The site on this penicillinase repressor from Lachnospiraceae posed a mixed chemical problem: greasy helical surfaces lay among charged side chains and loops rich in hydrogen-bonding groups. A 79-residue minibinder had to cover the former without stranding the latter. All structures and binding outcomes here were computed, and none was tested experimentally.

Target sequence: MKNSEIKILNVLKIYNRPMCAMEIVSALPDMKEITIRKGIQSLLKDDVICVSGKVQNTKNYARTFIINPQYEQAHAGDDAALPHTNIFHFACALVENTSLSDEELLVLQKIIDERIQKK

Starting binder, the first baseline: SSERERRFIEQVIIGFRAFFEEIKREMRRGKDREKARERLILLLEETELIIMIAKRNGDEKATRKLRRLAEEVAKAIRQ

Backbone model:
Amino acid sequence: MKNSEIKILNVLKIYNRPMCAMEIVSALPDMKEITIRKGIQSLLKDDVICVSGKVQNTKNYARTFIINPQYEQAHAGDDAALPHTNIFHFACALVENTSLSDEELLVLQKIIDERIQKK
Amino acid sequence: SSERERRFIEQVIIGFRAFFEEIKREMRRGKDREKARERLILLLEETELIIMIAKRNGDEKATRKLRRLAEEVAKAIRQ
């Protein structure tokens, strides 16, 4: 899988909702739109992503994409180490993919404690 | 291994950039700004932790990318 395709897949994982091509382009400002559109085509061809529906933009309807559930299920745990928007998902991914030092563990604990206390 | 950690950190950089762009879009649309600010603070704290890991791994490229992200997130918090 090309690096551009991995980046597109990561955007879909992080946002965790159907996204059209322009939404993906907006999330990847360092990547050319043509590269993103070619990457979407390649991921569709390989059944890594699929069309989930349409959204209306200011001019036209645009297809939306999601990660193919069969692909996601078959590859759960491969690149699943990608960070999530949730501190607990991030903490799990971090522990599974790095050997945290005692200092780093204390920092992680502080971040989590701050979120628990705010409730 | 350090190669596994290096690959993980690169994926974190990509994901954190995408998440930051999502939060900025929500702020421009005038959605709950206090919730957006709280999400930015968490992102900053997570980014600083990954910087610690990238630094001890000697991954100077990842460290620079993450420090730039942290600076941008901190600026957005102050807005």

## Mutant 1

Combining p.Arg4Gln, p.Arg25Phe, p.Leu42Gln and p.Ile50Tyr yielded a binder predicted to grip less firmly than the baseline. Gln4 lost the hydrogen bonds to the target's Glu96 and Asn97, and Gln42 kept target Arg115 but left Ile87. Phe25 escaped a like charge and Tyr50 added target Leu94, but the binder moved, and its Phe8 and Phe16 lost hydrophobic partners.

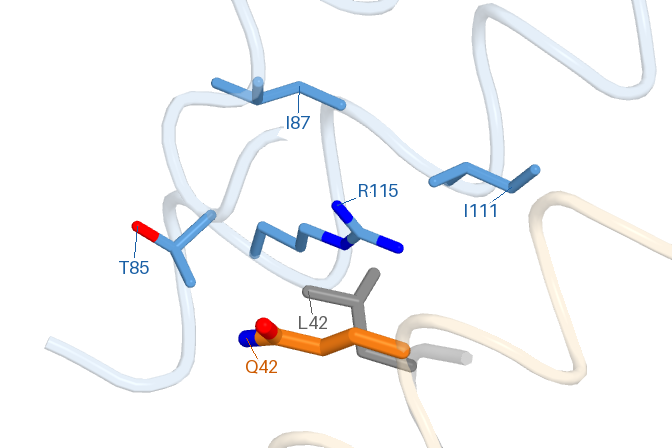
The p.Leu42Gln swap near Thr85, Ile87, Ile111 and Arg115, with the old side chain gray, the new one orange and target residues blue. These views use one predicted model apiece and draw its polar contacts as dashes; some don't hold up in repeat predictions, and the text doesn't count them.

## Mutant 2

Predicted affinity following p.Phe16Asp, p.Glu45Trp, p.Ile50Ala and p.Ile53Phe turned out far lower, with no reliable binding arrangement. Phe16 and Ile50 had both rested against the target's Phe90, so a charge and a methyl group probably left that ring poorly covered. The swaps at 45 and 53 added bulk at the same time.

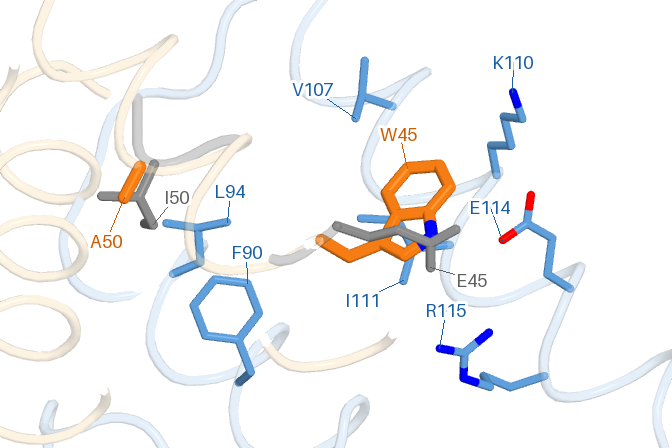
The p.Glu45Trp and p.Ile50Ala swaps, overlaid on the baseline pose near target Phe90, Ile111 and Arg115.

## Mutant 3

With p.Met52His and p.Ile53Trp, modelled binding went down sharply, and the binder could not be placed with confidence. Met52 had lain along the target's Glu103, Glu104 and Val107, and Ile53 against Leu94, Leu100 and Glu104. Rigid rings may have fitted poorly where aliphatic chains had served.

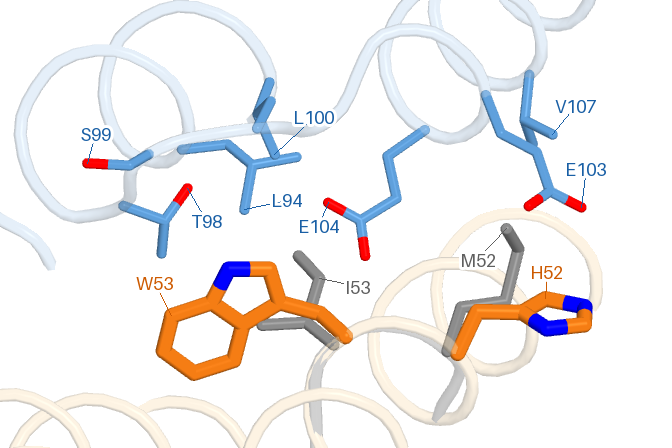
The p.Ile53Trp and p.Met52His swaps, overlaid on the baseline pose near target Leu94, Leu100 and Val107.

## Mutant 4

For p.Phe19Ser, p.Leu49Arg, p.Met52His and p.Arg56Asn, computed binding was far down, and no convincing complex emerged. Leu49 had nestled among the target's Leu94, Val107 and Leu108, probably a costly place for a charge. Asn56 also could not reproduce arginine's salt bridge to target Glu104.

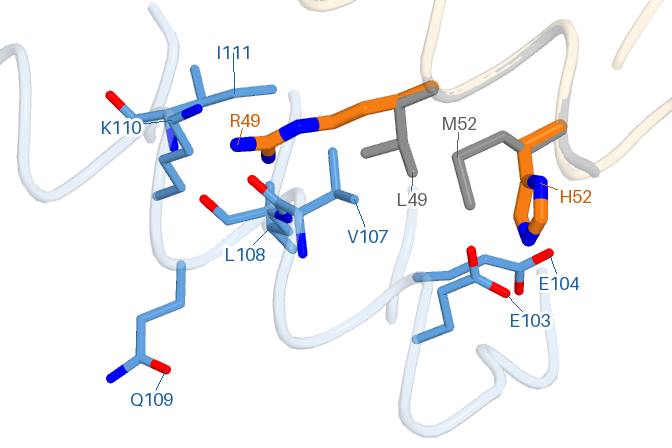
The p.Leu49Arg and p.Met52His swaps, overlaid on the baseline pose near target Glu104, Val107 and Leu108.

## Mutant 5

Predicted engagement by the mutant carrying p.Phe8Trp, p.Glu21Asp, p.Glu38Leu and p.Glu45His waned greatly. Trp8 retained most of phenylalanine's partners and reached the target's Ile14 and Asn16, but the binder repositioned. His45 hydrogen-bonded to target Glu114 while giving up the Arg115 salt bridge, and positions 21 and 38 remained marginal. The contacts did not readily explain so large a loss.

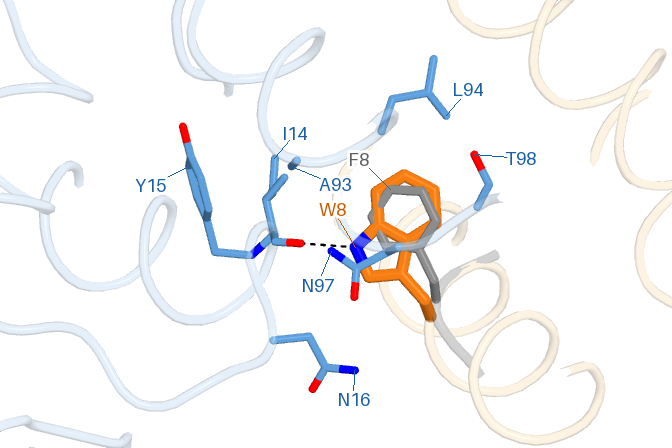
The p.Phe8Trp swap near target Ile14, Asn16, Leu94 and Asn97, with the old binder overlaid on the new pose.

## Mutant 6

In predicted binding, p.Phe19Asp, p.Glu26Arg, p.Arg39Asn and p.Glu46Leu together were an improvement over the baseline. Glu46 had held a carboxylate against the target's Ile87 and Phe90. Leucine suited that greasy surface and, with the binder resettled, also reached His84 and Ile111.

The other swaps engaged the target's loop. Where Phe19 had simply leaned on Thr85, Asp19 hydrogen-bonded to the backbone and side chain of His84. From previously idle positions, Arg26 bonded to the Gly77 and Ala80 backbone, and Asn39 met Leu82, His84 and Thr85. The credit could not be apportioned, and all four swaps entered the baseline.

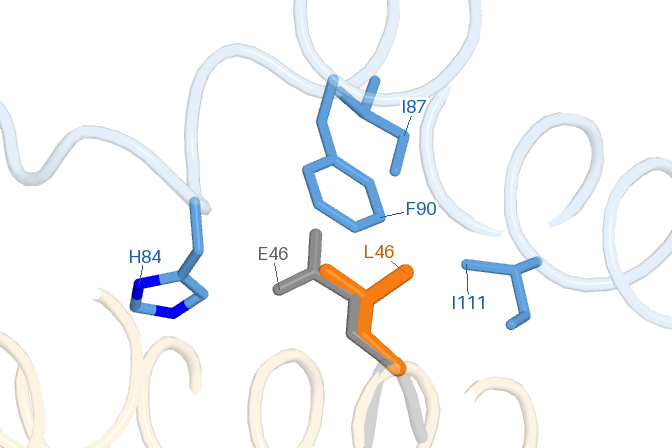
The p.Glu46Leu swap among target His84, Ile87, Phe90 and Ile111, with the old binder overlaid on the new pose.

## Mutant 7

Introducing p.Arg4Gln, p.Ile23Leu, p.Ile53Val and p.Asp59Phe gave a binder expected to grip about as firmly as the baseline. Gln4 dropped the bond to the target's Asn97, and the shorter Val53 lost Leu94 and Leu100, so those contacts seemed dispensable here. Leu23 preserved the contact with target Leu82, and position 59 stayed clear. None was retained.

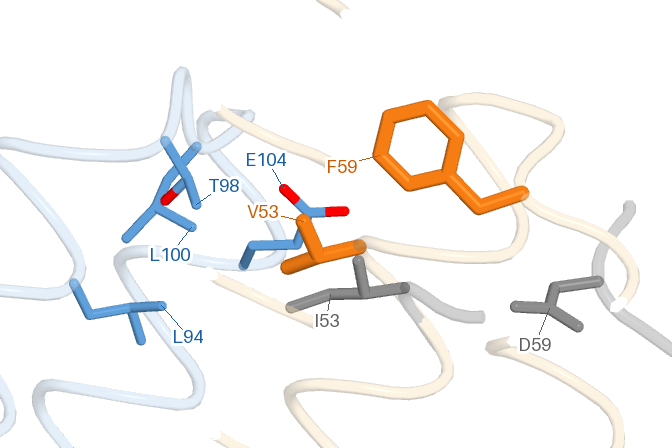
The p.Ile53Val and p.Asp59Phe swaps, shown with target Leu94, Leu100 and Glu104.

## Mutant 8

Computed affinity after p.Lys31Arg, p.Ala36Thr, p.Asn57Lys and p.Glu60Arg was essentially unchanged. Arg31 turned a simple contact with the target's Asp78 into a salt bridge, perhaps too exposed to water to count for much. Lys57 only grazed the target, and positions 36 and 60 stayed out of contact. The baseline stood.

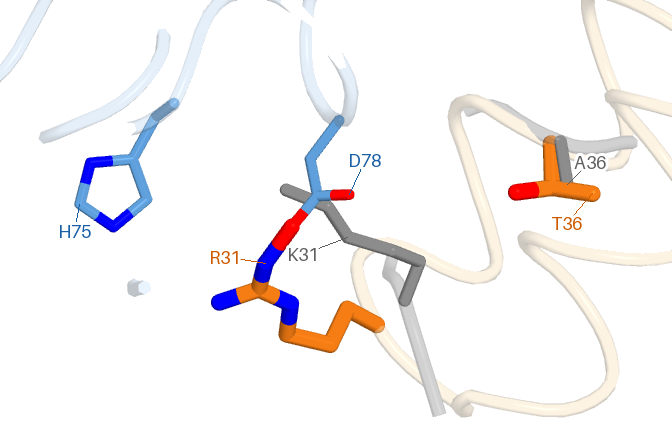
The p.Lys31Arg and p.Ala36Thr swaps, shown with target His75 and Asp78, with the old binder overlaid on the new pose.

## Mutant 9

With p.Arg4Gln, p.Glu45Asn, p.Ile53Val and p.Leu66Ala, predicted binding stayed roughly put. Gln4 and Val53 shed the same contacts as before, and position 66 lay off the interface. Asn45 still touched the target's Ile111 and removed a like charge beside Glu114, with no evident net benefit. These swaps were also left behind.

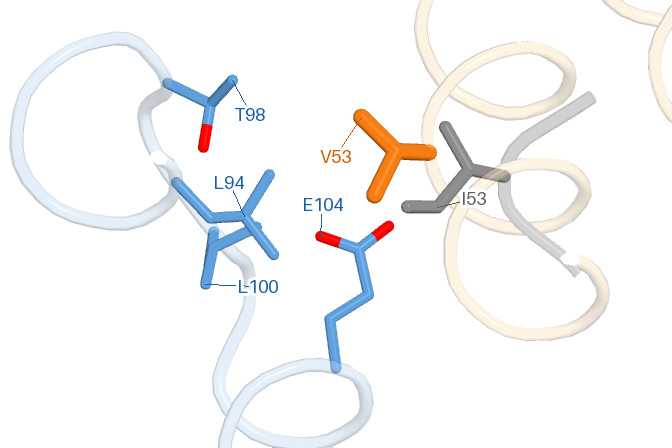
The p.Ile53Val swap beside target Leu94, Thr98, Leu100 and Glu104.

## Mutant 10

For p.Asp19His and p.Leu46Ala, modelled binding was down. His19 lost aspartate's hydrogen bonds to the target's His84, while Ala46 fell short of Ile87 and Phe90 and only brushed Ile111. The binder shifted, and its Glu22 and Ile23 left target Leu82. This suggested that at least one of the replaced side chains had been an anchor.

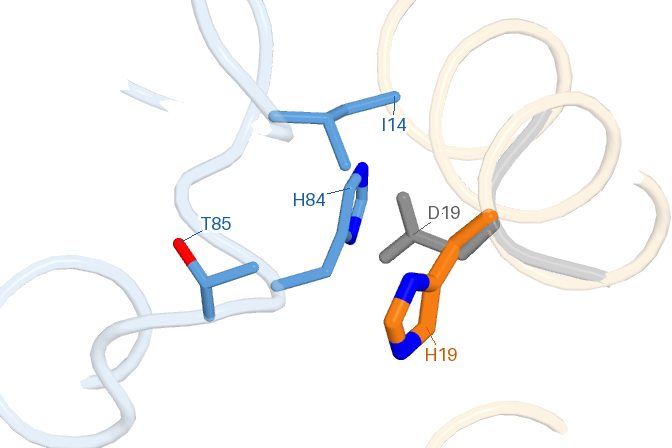
The p.Asp19His swap near target His84 and Thr85, with the old binder overlaid on the new pose.

## Mutant 11

Predicted engagement fell steeply with p.Asp19Gln, p.Leu43Phe, p.Leu46Gln and p.Arg56Phe, leaving no trustworthy pose. Gln46 returned a polar group to a hydrophobic patch, and Phe56 could not pair with the target's Glu104. The longer Gln19 and bulkier Phe43 may also have disturbed the fit around target His84.

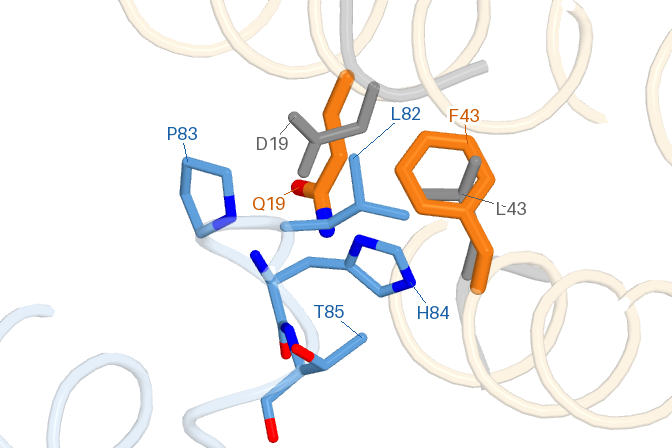
The p.Asp19Gln and p.Leu43Phe swaps, overlaid on the baseline pose near target Leu82, His84 and Thr85.

## Mutant 12

The pair p.Phe20Leu and p.Lys31Arg was neither a clear gain nor a clear loss in computed binding, and was not kept. Position 20 made no lasting contact with either side chain. This time Arg31 lost touch with the target's Asp78, suggesting that its earlier salt bridge was incidental.

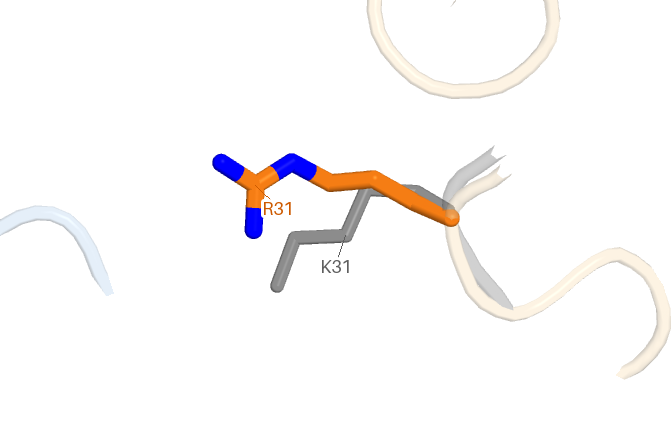
The p.Lys31Arg swap, with the old binder overlaid on the new pose and no target residue near enough to draw.

## Mutant 13

Making p.Glu5Gln and p.Glu38Lys yielded a binder predicted to hold on about as firmly as the baseline, which remained in place. Gln5 stayed against the target's Thr98 but lost the bond to the Ser99 backbone. Lys38 gave up only a glancing contact with target Arg115. Neither lost contact appeared essential.

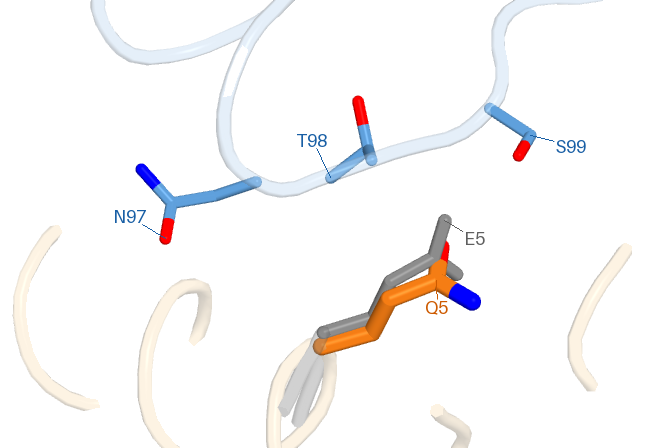
The p.Glu5Gln swap near target Asn97, Thr98 and Ser99, with the old binder overlaid on the new pose.

## Mutant 14

Predicted affinity following p.Val12Trp and p.Glu38Asp turned out higher. Val12 had reached only the target's Phe90, whereas the broad indole spread across His84, His89, Phe90 and Ala93, plausibly filling unused space. Asp38 replaced a faint contact with target Arg115 by a salt bridge to Lys118. The binder's Asp19 also rearranged, exchanging its bond to the His84 side chain for bonds to Thr85. Either swap could have driven the gain, and both joined the baseline.

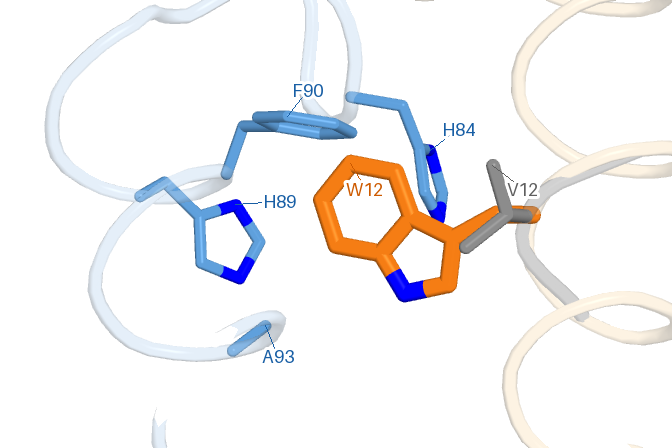
The p.Val12Trp swap against target His84, His89, Phe90 and Ala93, with the old binder overlaid on the new pose.

## Mutant 15

With p.Leu42Asn, p.Glu45Ile, p.Ile53Val and p.Arg56Asn, expected binding went down a long way. Asn42 gained hydrogen bonds to the target's Thr85 and Arg115, but the binder's Asp19 lost its hold on Thr85. Ile45 and Asn56 forfeited salt bridges to target Arg115 and Glu104, and Val53 barely reached its neighbors. Since Val53 and an uncharged residue 45 had been tolerated earlier, suspicion fell more on positions 42 and 56.

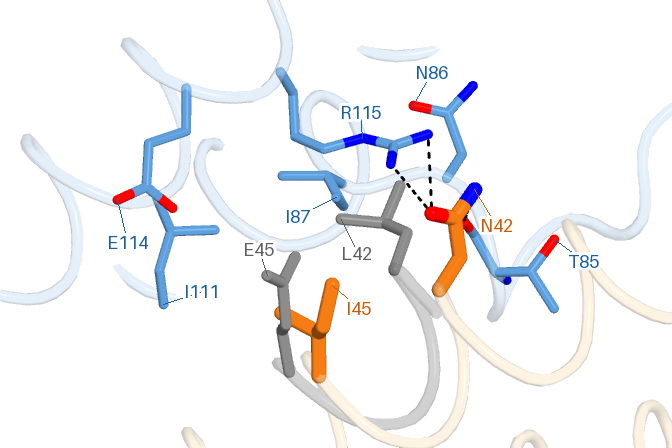
The p.Leu42Asn and p.Glu45Ile swaps near target Thr85, Ile87, Ile111 and Arg115.

## Mutant 16

For p.Arg25Val, p.Leu49Val, p.Met52Phe and p.Arg56Pro, computed binding was steeply down. Val49 kept only the target's Phe90, abandoning Leu94, Glu104, Val107 and Leu108, and Phe52 also left Val107. Salt bridges from Arg25 to target Asp78 and from Arg56 to Glu104 disappeared. Proline may additionally have strained the binder's second helix.

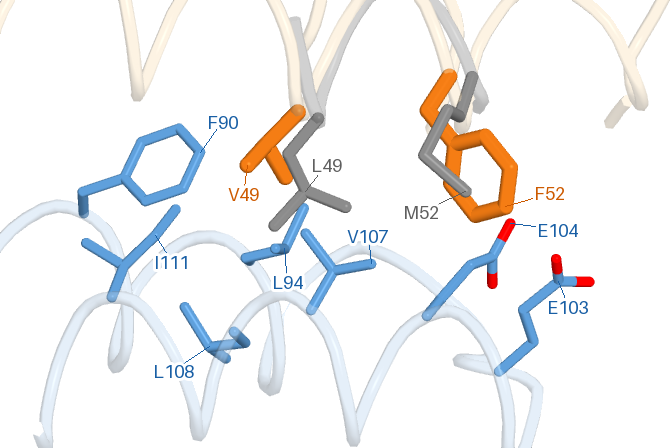
The p.Leu49Val and p.Met52Phe swaps near target Phe90, Leu94, Val107 and Leu108.

## Mutant 17

Modelled engagement weakened greatly with p.Phe8His, p.Ile23Leu, p.Arg25Gln and p.Asp32Glu. His8 hydrogen-bonded to the target's Asn97 but left Ala93, Leu94 and Thr98, and the binder's Trp12 moved toward that vacancy, away from target His84 and His89. Gln25 lost the Asp78 salt bridge. Leu23 had been tolerated before and position 32 made no contact, making positions 8 and 25 the likelier causes.

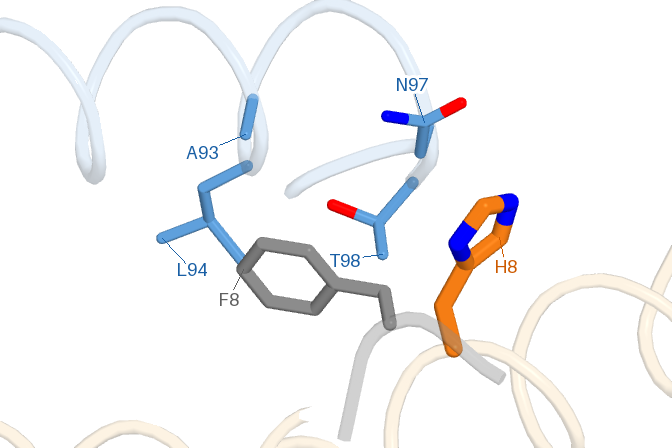
The p.Phe8His swap beside target Ala93, Leu94, Asn97 and Thr98.

## What the predictions favored

The best design was mutant 14, with a confidently modelled interface and far better predicted binding than the start. It carried p.Val12Trp, p.Phe19Asp, p.Glu26Arg, p.Glu38Asp, p.Arg39Asn and p.Glu46Leu.

Final sequence: SSERERRFIEQWIIGFRADFEEIKRRMRRGKDREKARDNLILLLELTELIIMIAKRNGDEKATRKLRRLAEEVAKAIRQ

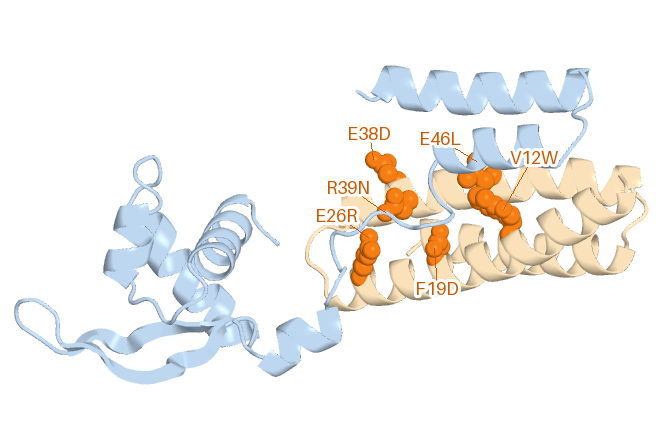
The final complex, with the target pale blue, the binder pale orange and side chains changed from the start as orange spheres.

Because swaps came in groups, individual preferences remained inferences. The predictions favored a hydrophobic center over the target's Phe90, Leu94, Val107 and Ile111, built from binder aromatics at 8, 12 and 16 and aliphatic chains at 46, 49, 50, 52 and 53. The target's loop was best met by a short hydrogen-bond acceptor, Asp19, with Asn39 nearby and Arg26 donating to its backbone. Around the edge, the favored binder paired Arg25, Asp38 and Arg56 with target Asp78, Lys118 and Glu104, and kept Leu42 against Thr85 and Arg115.

The swaps to avoid, on this evidence, were polar or undersized side chains in the center, rings at 52 or 53, and replacements for Phe8, Leu42 or the arginines at 25 and 56. Modest changes at binder positions 4, 5, 23 and 31 made little predicted difference.